# Single edits to a nanobody against a VRR-NUC domain-containing protein

Target, a VRR-NUC domain-containing protein: MASEKNFENKVKKYLKDQGCWFIKYWGGGEFTKAGVPDVLACVNGHFLGIEVKASNGKPSKLQIYNLRKIHEAGGYAILLYPEHEILFKNFIDCLIYNDIENTKYNYDLFKIKWEAWERNYFNE

Starting nanobody, numbered sequentially along the chain: QLQLVESGGGLVQAGGSLRLSCTASGSLDRMGWFRQGPGKEREFVAVIRSDGLSTVYVDSVKGRFTISRDNAKNTLYLQMNSLKSEDTAVYYCAAGKGVGFNGGYWGKGTRVTVSS

Predicted starting complex, target first:
Amino acid sequence: MASEKNFENKVKKYLKDQGCWFIKYWGGGEFTKAGVPDVLACVNGHFLGIEVKASNGKPSKLQIYNLRKIHEAGGYAILLYPEHEILFKNFIDCLIYNDIENTKYNYDLFKIKWEAWERNYFNE
Amino acid sequence: QLQLVESGGGLVQAGGSLRLSCTASGSLDRMGWFRQGPGKEREFVAVIRSDGLSTVYVDSVKGRFTISRDNAKNTLYLQMNSLKSEDTAVYYCAAGKGVGFNGGYWGKGTRVTVSS
């Protein structure tokens, strides 16, 4: 919990430093949508859903489902662990500086991670 | 206060190569190169992270320029190959945070002139 929150704070700080709009989504209320990524952001006009985990954290089925739906809607769906902090910051820079090729390359690296959980949960 | 000093600029024929260096008085995670051509605004060229592997390039230099860094020497490099007249600019080393490296540290620049 503390290490996940500390990592989430680093993620939010980087987004703030780059002038990105973002919110922390609190999904525990009666009228909230479950499994929504922790951080929702707009980065140079792109929508990002960022599910933040501690190094040993497991995403739920519903969290993986939402990441897929964000991806299908044209957003960037990211399952983010502390060991990939540098890659995440670089991905944000790719979006800000319009590096289309590296945006696709780096996004595919993040997508592979949650797709592995998706196959495990949904036999795909 | 972080100090950044560029070197390696000069006059080169189109199709030639140059290697720019930037020596920093300390280290930061994000370091990069910007350039300002005659009558133009300063534009992004490339950035590299402290892992020495995570990079971003402006599309017009991809395949021709390579950014790298030596963390032990606090030195940033830009290898520029297949130079074009459009690459003529003052090249600036930058380090820090914020969009466009606003609020960061900047060198005084090194001039690159590419002749036809």

All structures and outcomes here are computed rather than measured, with each edit's effect inferred from a predicted interface.

## 1. D51→I

The verdict on the nanobody's D51→I variant is a greatly impaired binder, as modelled. D51 only grazes target I86, and with isoleucine there the nanobody has no reliable placement on the target. Pairing two isoleucines might look attractive, but the aspartate may be supporting its own loop; its slight contact does not explain the loss. The starting sequence remains the working design.

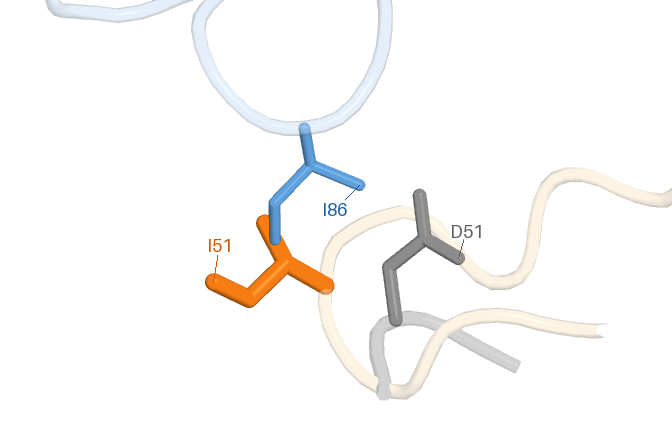
D51→I laid onto the earlier pose beside target I86, with the old side chain gray, the new one orange and the target blue. Here and below, any dashes link polar atoms that lie close in one sampled model; some don't hold up in repeat predictions, and the text doesn't count them.

## 2. G100→W

Computed against the working design, G100→W is strongly negative for binding. The glycine's backbone hydrogen-bonds to target Y97, whereas the tryptophan variant finds no convincing pose. A large indole may crowd this spot or disfavor the loop shape that presents the backbone. The edit is dropped.

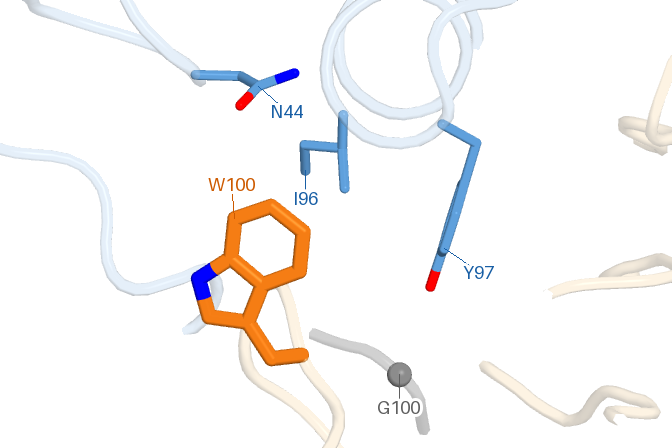
G100→W with target N44, I96 and Y97.

## 3. R30→G

R30→G versus the working design: much weaker predicted binding. The arginine hydrogen-bonds to target Q18 and forms a salt bridge with target D93. Glycine has no side chain to do either job, which plausibly explains why the complex can no longer be modelled with confidence. R30 stays.

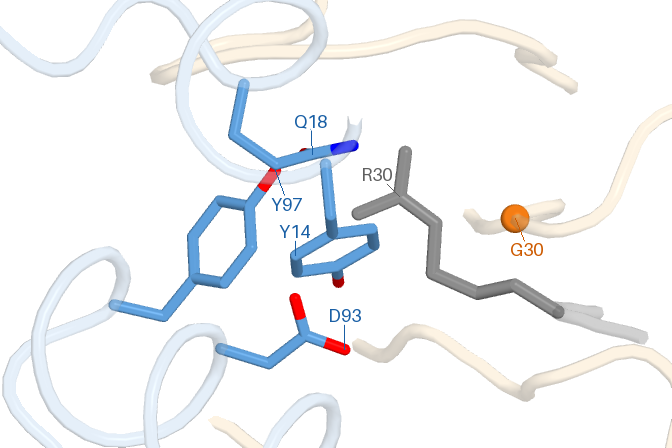
R30→G with target Y14, Q18, D93 and Y97.

## 4. G96→L

The predicted effect of G96→L is that binding gets far weaker. G96 has no consistent contact with the target, yet leucine leaves the pose uncertain, so direct contacts offer no explanation. Glycine may allow a bend or a tight fit that positions the contacting residues just after it, and it is retained.

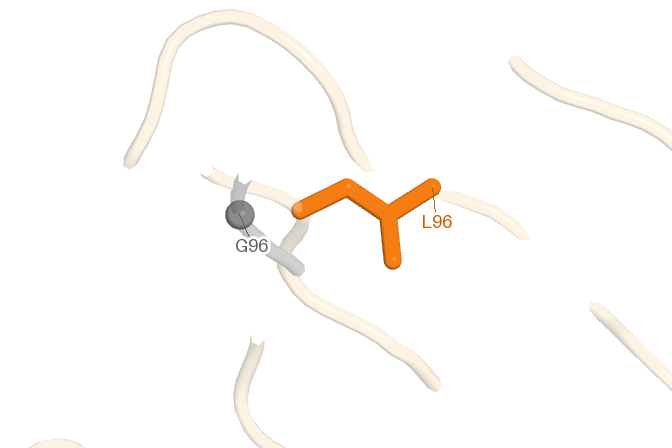
G96→L laid onto the earlier pose, with no target residue near enough to draw.

## 5. G100→N

The G100→N variant is expected to gain affinity for the target. Asparagine keeps the backbone hydrogen bond to target Y97 and adds a side-chain hydrogen bond to the same residue. It also tolerates unusual backbone angles better than most amino acids, so it may preserve a glycine-like turn where tryptophan could not. N100 joins the working design.

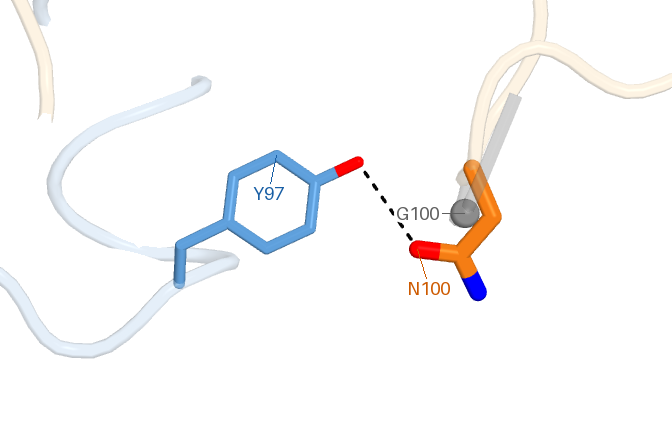
G100→N with target Y97.

## 6. K97→S

A note on K97→S: it improves predicted affinity. Lysine and serine both hydrogen-bond to target Q18 through their backbone, so that contact does not distinguish them. In the starting complex, however, binder K97 lies near target K13, and serine may help by easing repulsion between these positive charges. S97 is carried forward with N100.

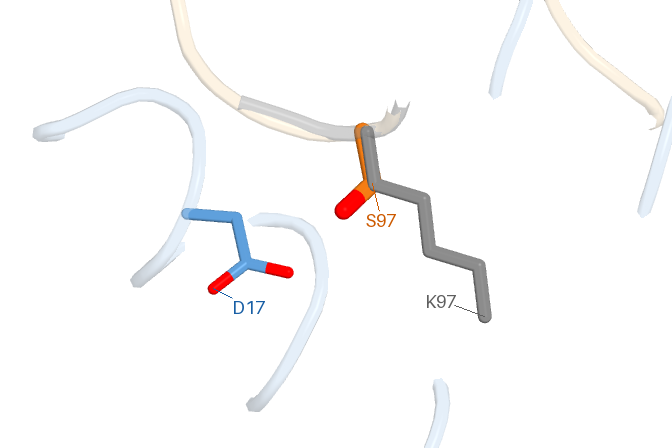
K97→S with target D17.

## 7. S97→M

For S97→M, the computed verdict is a severely impaired binder. Serine's backbone bonds to target Q18, while the methionine variant cannot be placed with any certainty. Methionine is uncharged too, so avoiding a positive charge is not enough. This position may also prefer a polar side chain to a long, greasy one. The working design keeps S97.

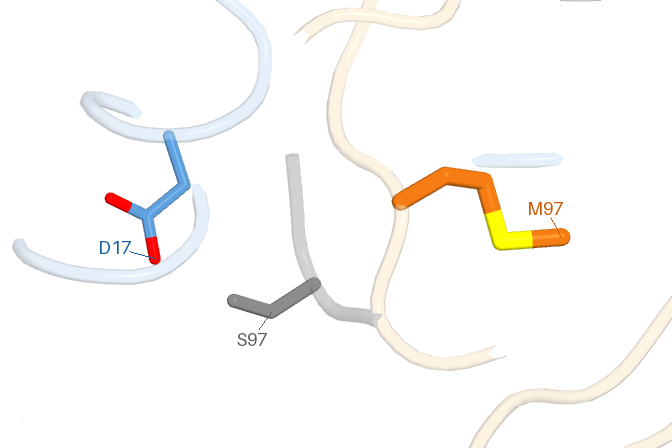
S97→M laid onto the earlier pose, with target D17.

## 8. N100→V

N100→V computes as sharply negative for binding. Both of asparagine's hydrogen bonds to target Y97 disappear, and valine merely brushes that residue. Its side chain cannot hydrogen-bond, and its branching close to the backbone probably resists a conformation open to glycine and asparagine. N100 is kept.

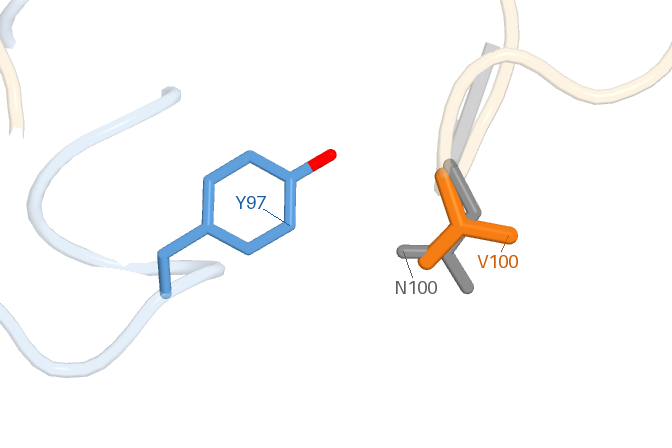
N100→V with target Y97.

## 9. D51→L

Set against the working design, D51→L is predicted to bind far more weakly. Aspartate's marginal contact with target I86 gives way to an unresolved pose, as it does with isoleucine. The contacts again fall short of an explanation, but two differently shaped hydrophobic residues faring alike suggests that aspartate's polarity or charge matters. D51 remains.

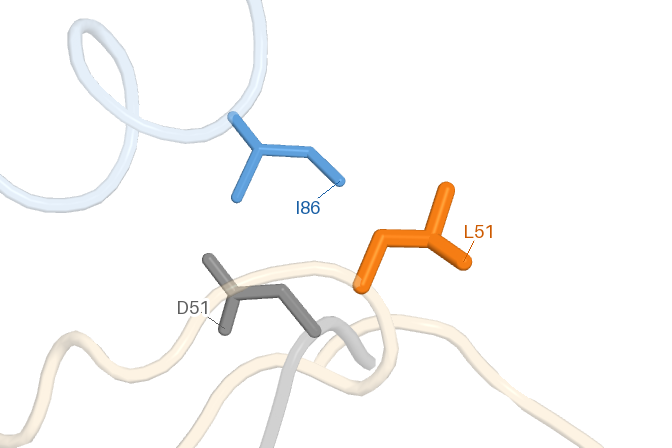
D51→L laid onto the earlier pose, with target I86.

## 10. S54→G

The expected effect of S54→G is much weaker binding. Serine rests against target N90, whereas glycine only skims target N90 and D93.

The change also spreads. Binder R30 gains packing against target Q18 and Y97, and binder V47 against target Y97. Meanwhile, binder R49 loses its packing against target I86 and its hydrogen bonds to target Y14 and the K89 backbone. The new packing apparently cannot make up for a loosened R49, and the edit is set aside.

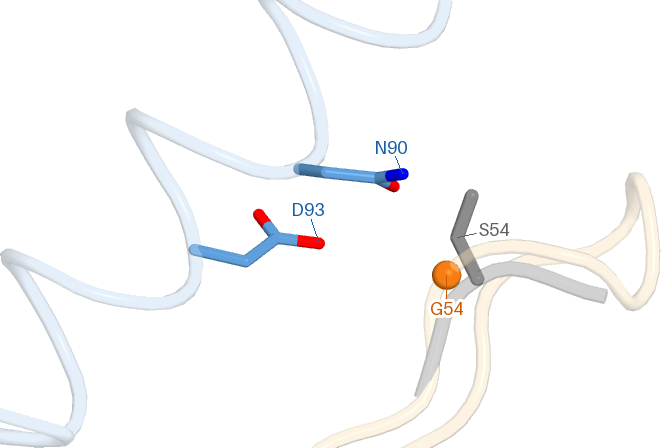
S54→G with target N90 and D93, the old binder laid onto the new pose.

## 11. R30→V

The R30→V variant is predicted to lose a great deal of affinity. Arginine's links to target Q18 and D93 are gone, and no trustworthy pose emerges. Valine offers more bulk than glycine, but it is short and nonpolar, a poor match for an amide and a carboxylate. The arginine is retained.

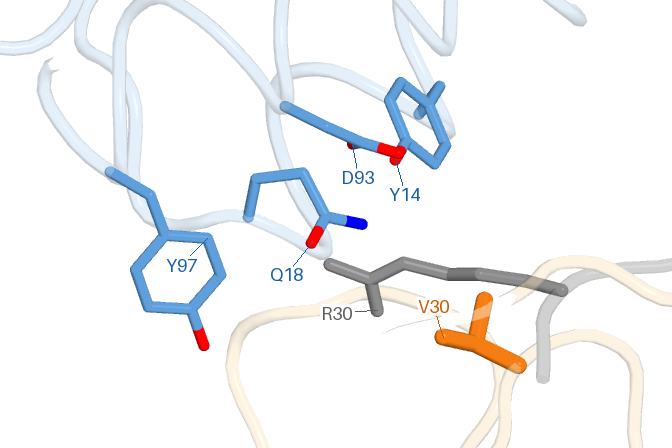
R30→V with target Y14, Q18, D93 and Y97.

## 12. V56→Y

As for V56→Y, it greatly weakens modelled affinity. Valine nestles among target D93, C94, Y97 and D99. Tyrosine still lies against target D93 and Y97 and hydrogen-bonds to D99, but it loses C94 and the pose shifts.

Binder R30 now packs against and hydrogen-bonds to target Y97, and bonds to the backbone of target Q18, but gives up its salt bridge with D93. Binder R49 loses its bond to target Y14 and its packing against I86. The ring seems too large for this niche, with new contacts coming at the cost of more valuable ones. V56 stays.

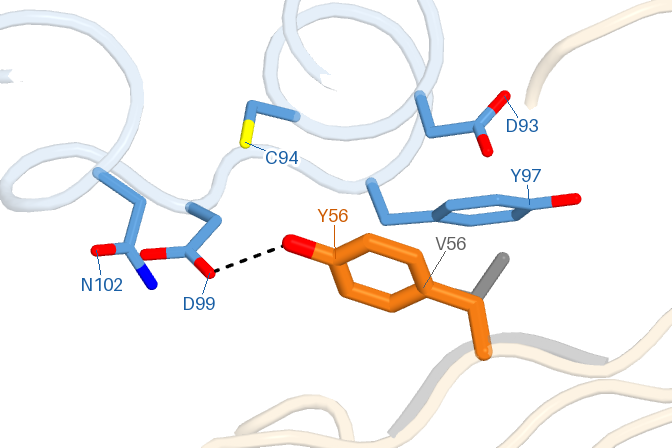
V56→Y with target D93, C94, Y97, D99 and N102, the old binder laid onto the new pose.

## 13. R49→E

The prediction for R49→E is a badly impaired binder. R49 forms a salt bridge with target D93, hydrogen-bonds to target Y14 and the K89 backbone, and lies against target Y14, I86, K89 and N90. With glutamate, no dependable pose is found. The shorter, negative side chain probably both forfeits this network and repels D93. The working design is unchanged.

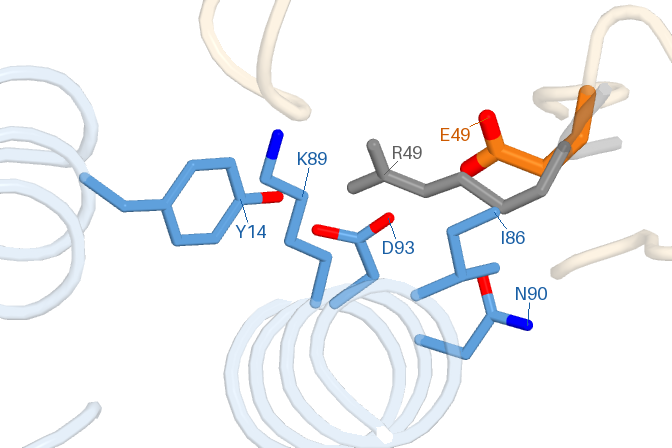
R49→E with target Y14, I86, K89, N90 and D93.

## 14. S54→N

Computed against the working design, S54→N comes out heavily negative for binding. Serine fits against target N90, while asparagine leaves the nanobody's placement in doubt. Together with the glycine result, this suggests a narrow size window, in which glycine underfills the space and asparagine overfills it. S54 is kept.

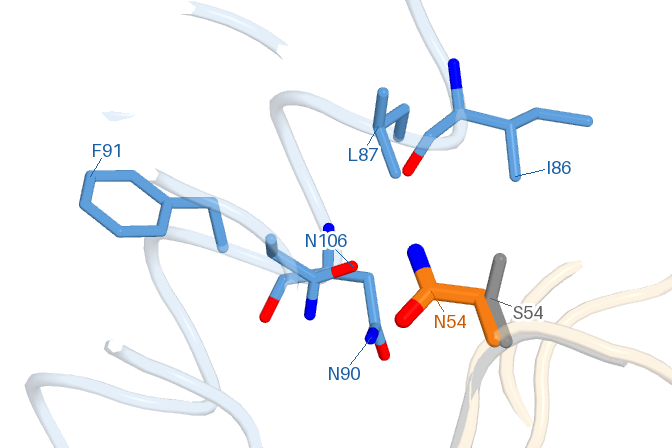
S54→N laid onto the earlier pose, with target I86, L87, N90, F91 and N106.

## 15. R30→N

R30→N versus the working design: far weaker in the prediction. In place of arginine's hydrogen bond to target Q18 and salbridge with target D93, there is no well-defined complex. Asparagine can hydrogen-bond, yet it fares like glycine and valine, so the position appears to need arginine's reach, its charge or both. R30 remains.

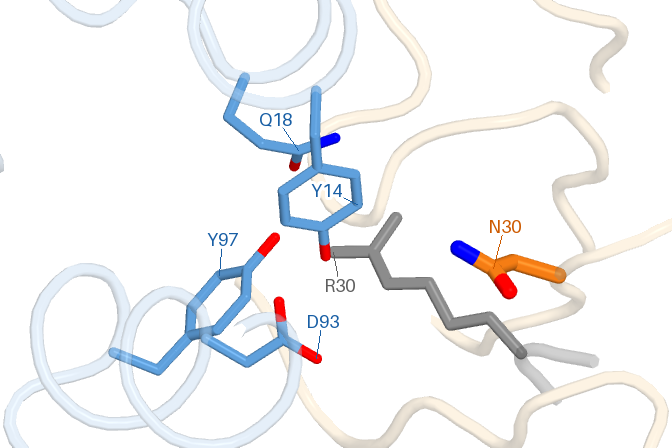
R30→N with target Y14, Q18, D93 and Y97.

## 16. S97→E

The predicted effect of S97→E is that binding gets stronger. Glutamate retains the backbone hydrogen bond to target Q18 and adds packing against target Y14. The gain comes despite two lost hydrogen bonds, from binder R30 to target Q18 and from binder R49 to the backbone of target K89.

Length alone is an unlikely reason, given the results for lysine and methionine. A negative charge may suit a region that includes target K13 and K89, although no salt bridge to either is seen. E97 enters the working design.

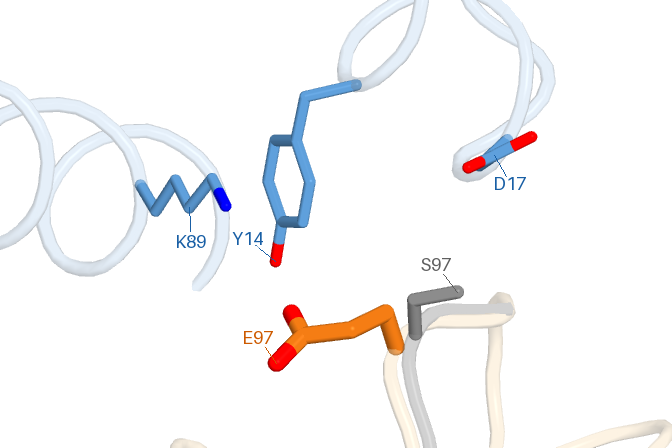
S97→E with target Y14, D17 and K89.

## The resulting design

The best design of the series carries K97→E and G100→N. Its modelled interface is confident, and it is predicted to bind far better than the starting nanobody.

Final sequence: QLQLVESGGGLVQAGGSLRLSCTASGSLDRMGWFRQGPGKEREFVAVIRSDGLSTVYVDSVKGRFTISRDNAKNTLYLQMNSLKSEDTAVYYCAAGEGVNFNGGYWGKGTRVTVSS

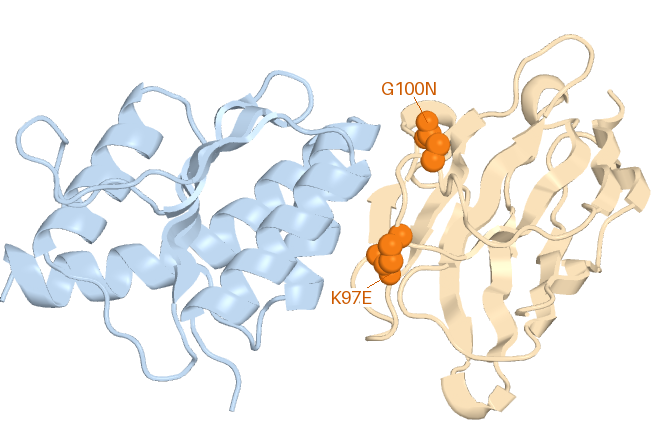
The whole final complex, with the target pale blue, the binder pale orange and the changed side chains, E97 and N100, as orange spheres.

## What this target wants from a binder

The predictions favor two binder arginines, R30 and R49, each forming a salt bridge with D93 on a target helix and, in the final design, a hydrogen bond to target Y14. Along the D93 helix they favor compact side chains: serine at binder position 54 against target N90, and valine at 56 against target D93, C94 and Y97.

At binder position 100, the preferred residue is asparagine, which bonds to target Y97 through both backbone and side chain. At binder position 97, they favor a polar side chain without positive charge, with glutamate ahead of serine.

Other contacts complete the modelled interface, though no edit tests them. Binder F44 lies against target Y97, and binder K62 pairs with target D99 and E101. The backbone of binder T55 bonds to target N90 and N102, that of Y57 to target D99, and that of V99 to target D17.

The predictions argue against short neutral residues at binder position 30, charge reversal at 49, resizing 54, an aromatic ring at 56, and hydrophobic replacements at 51, 96, 97 or 100. They also favor keeping binder D51 and G96, even though these make little or no contact with the target.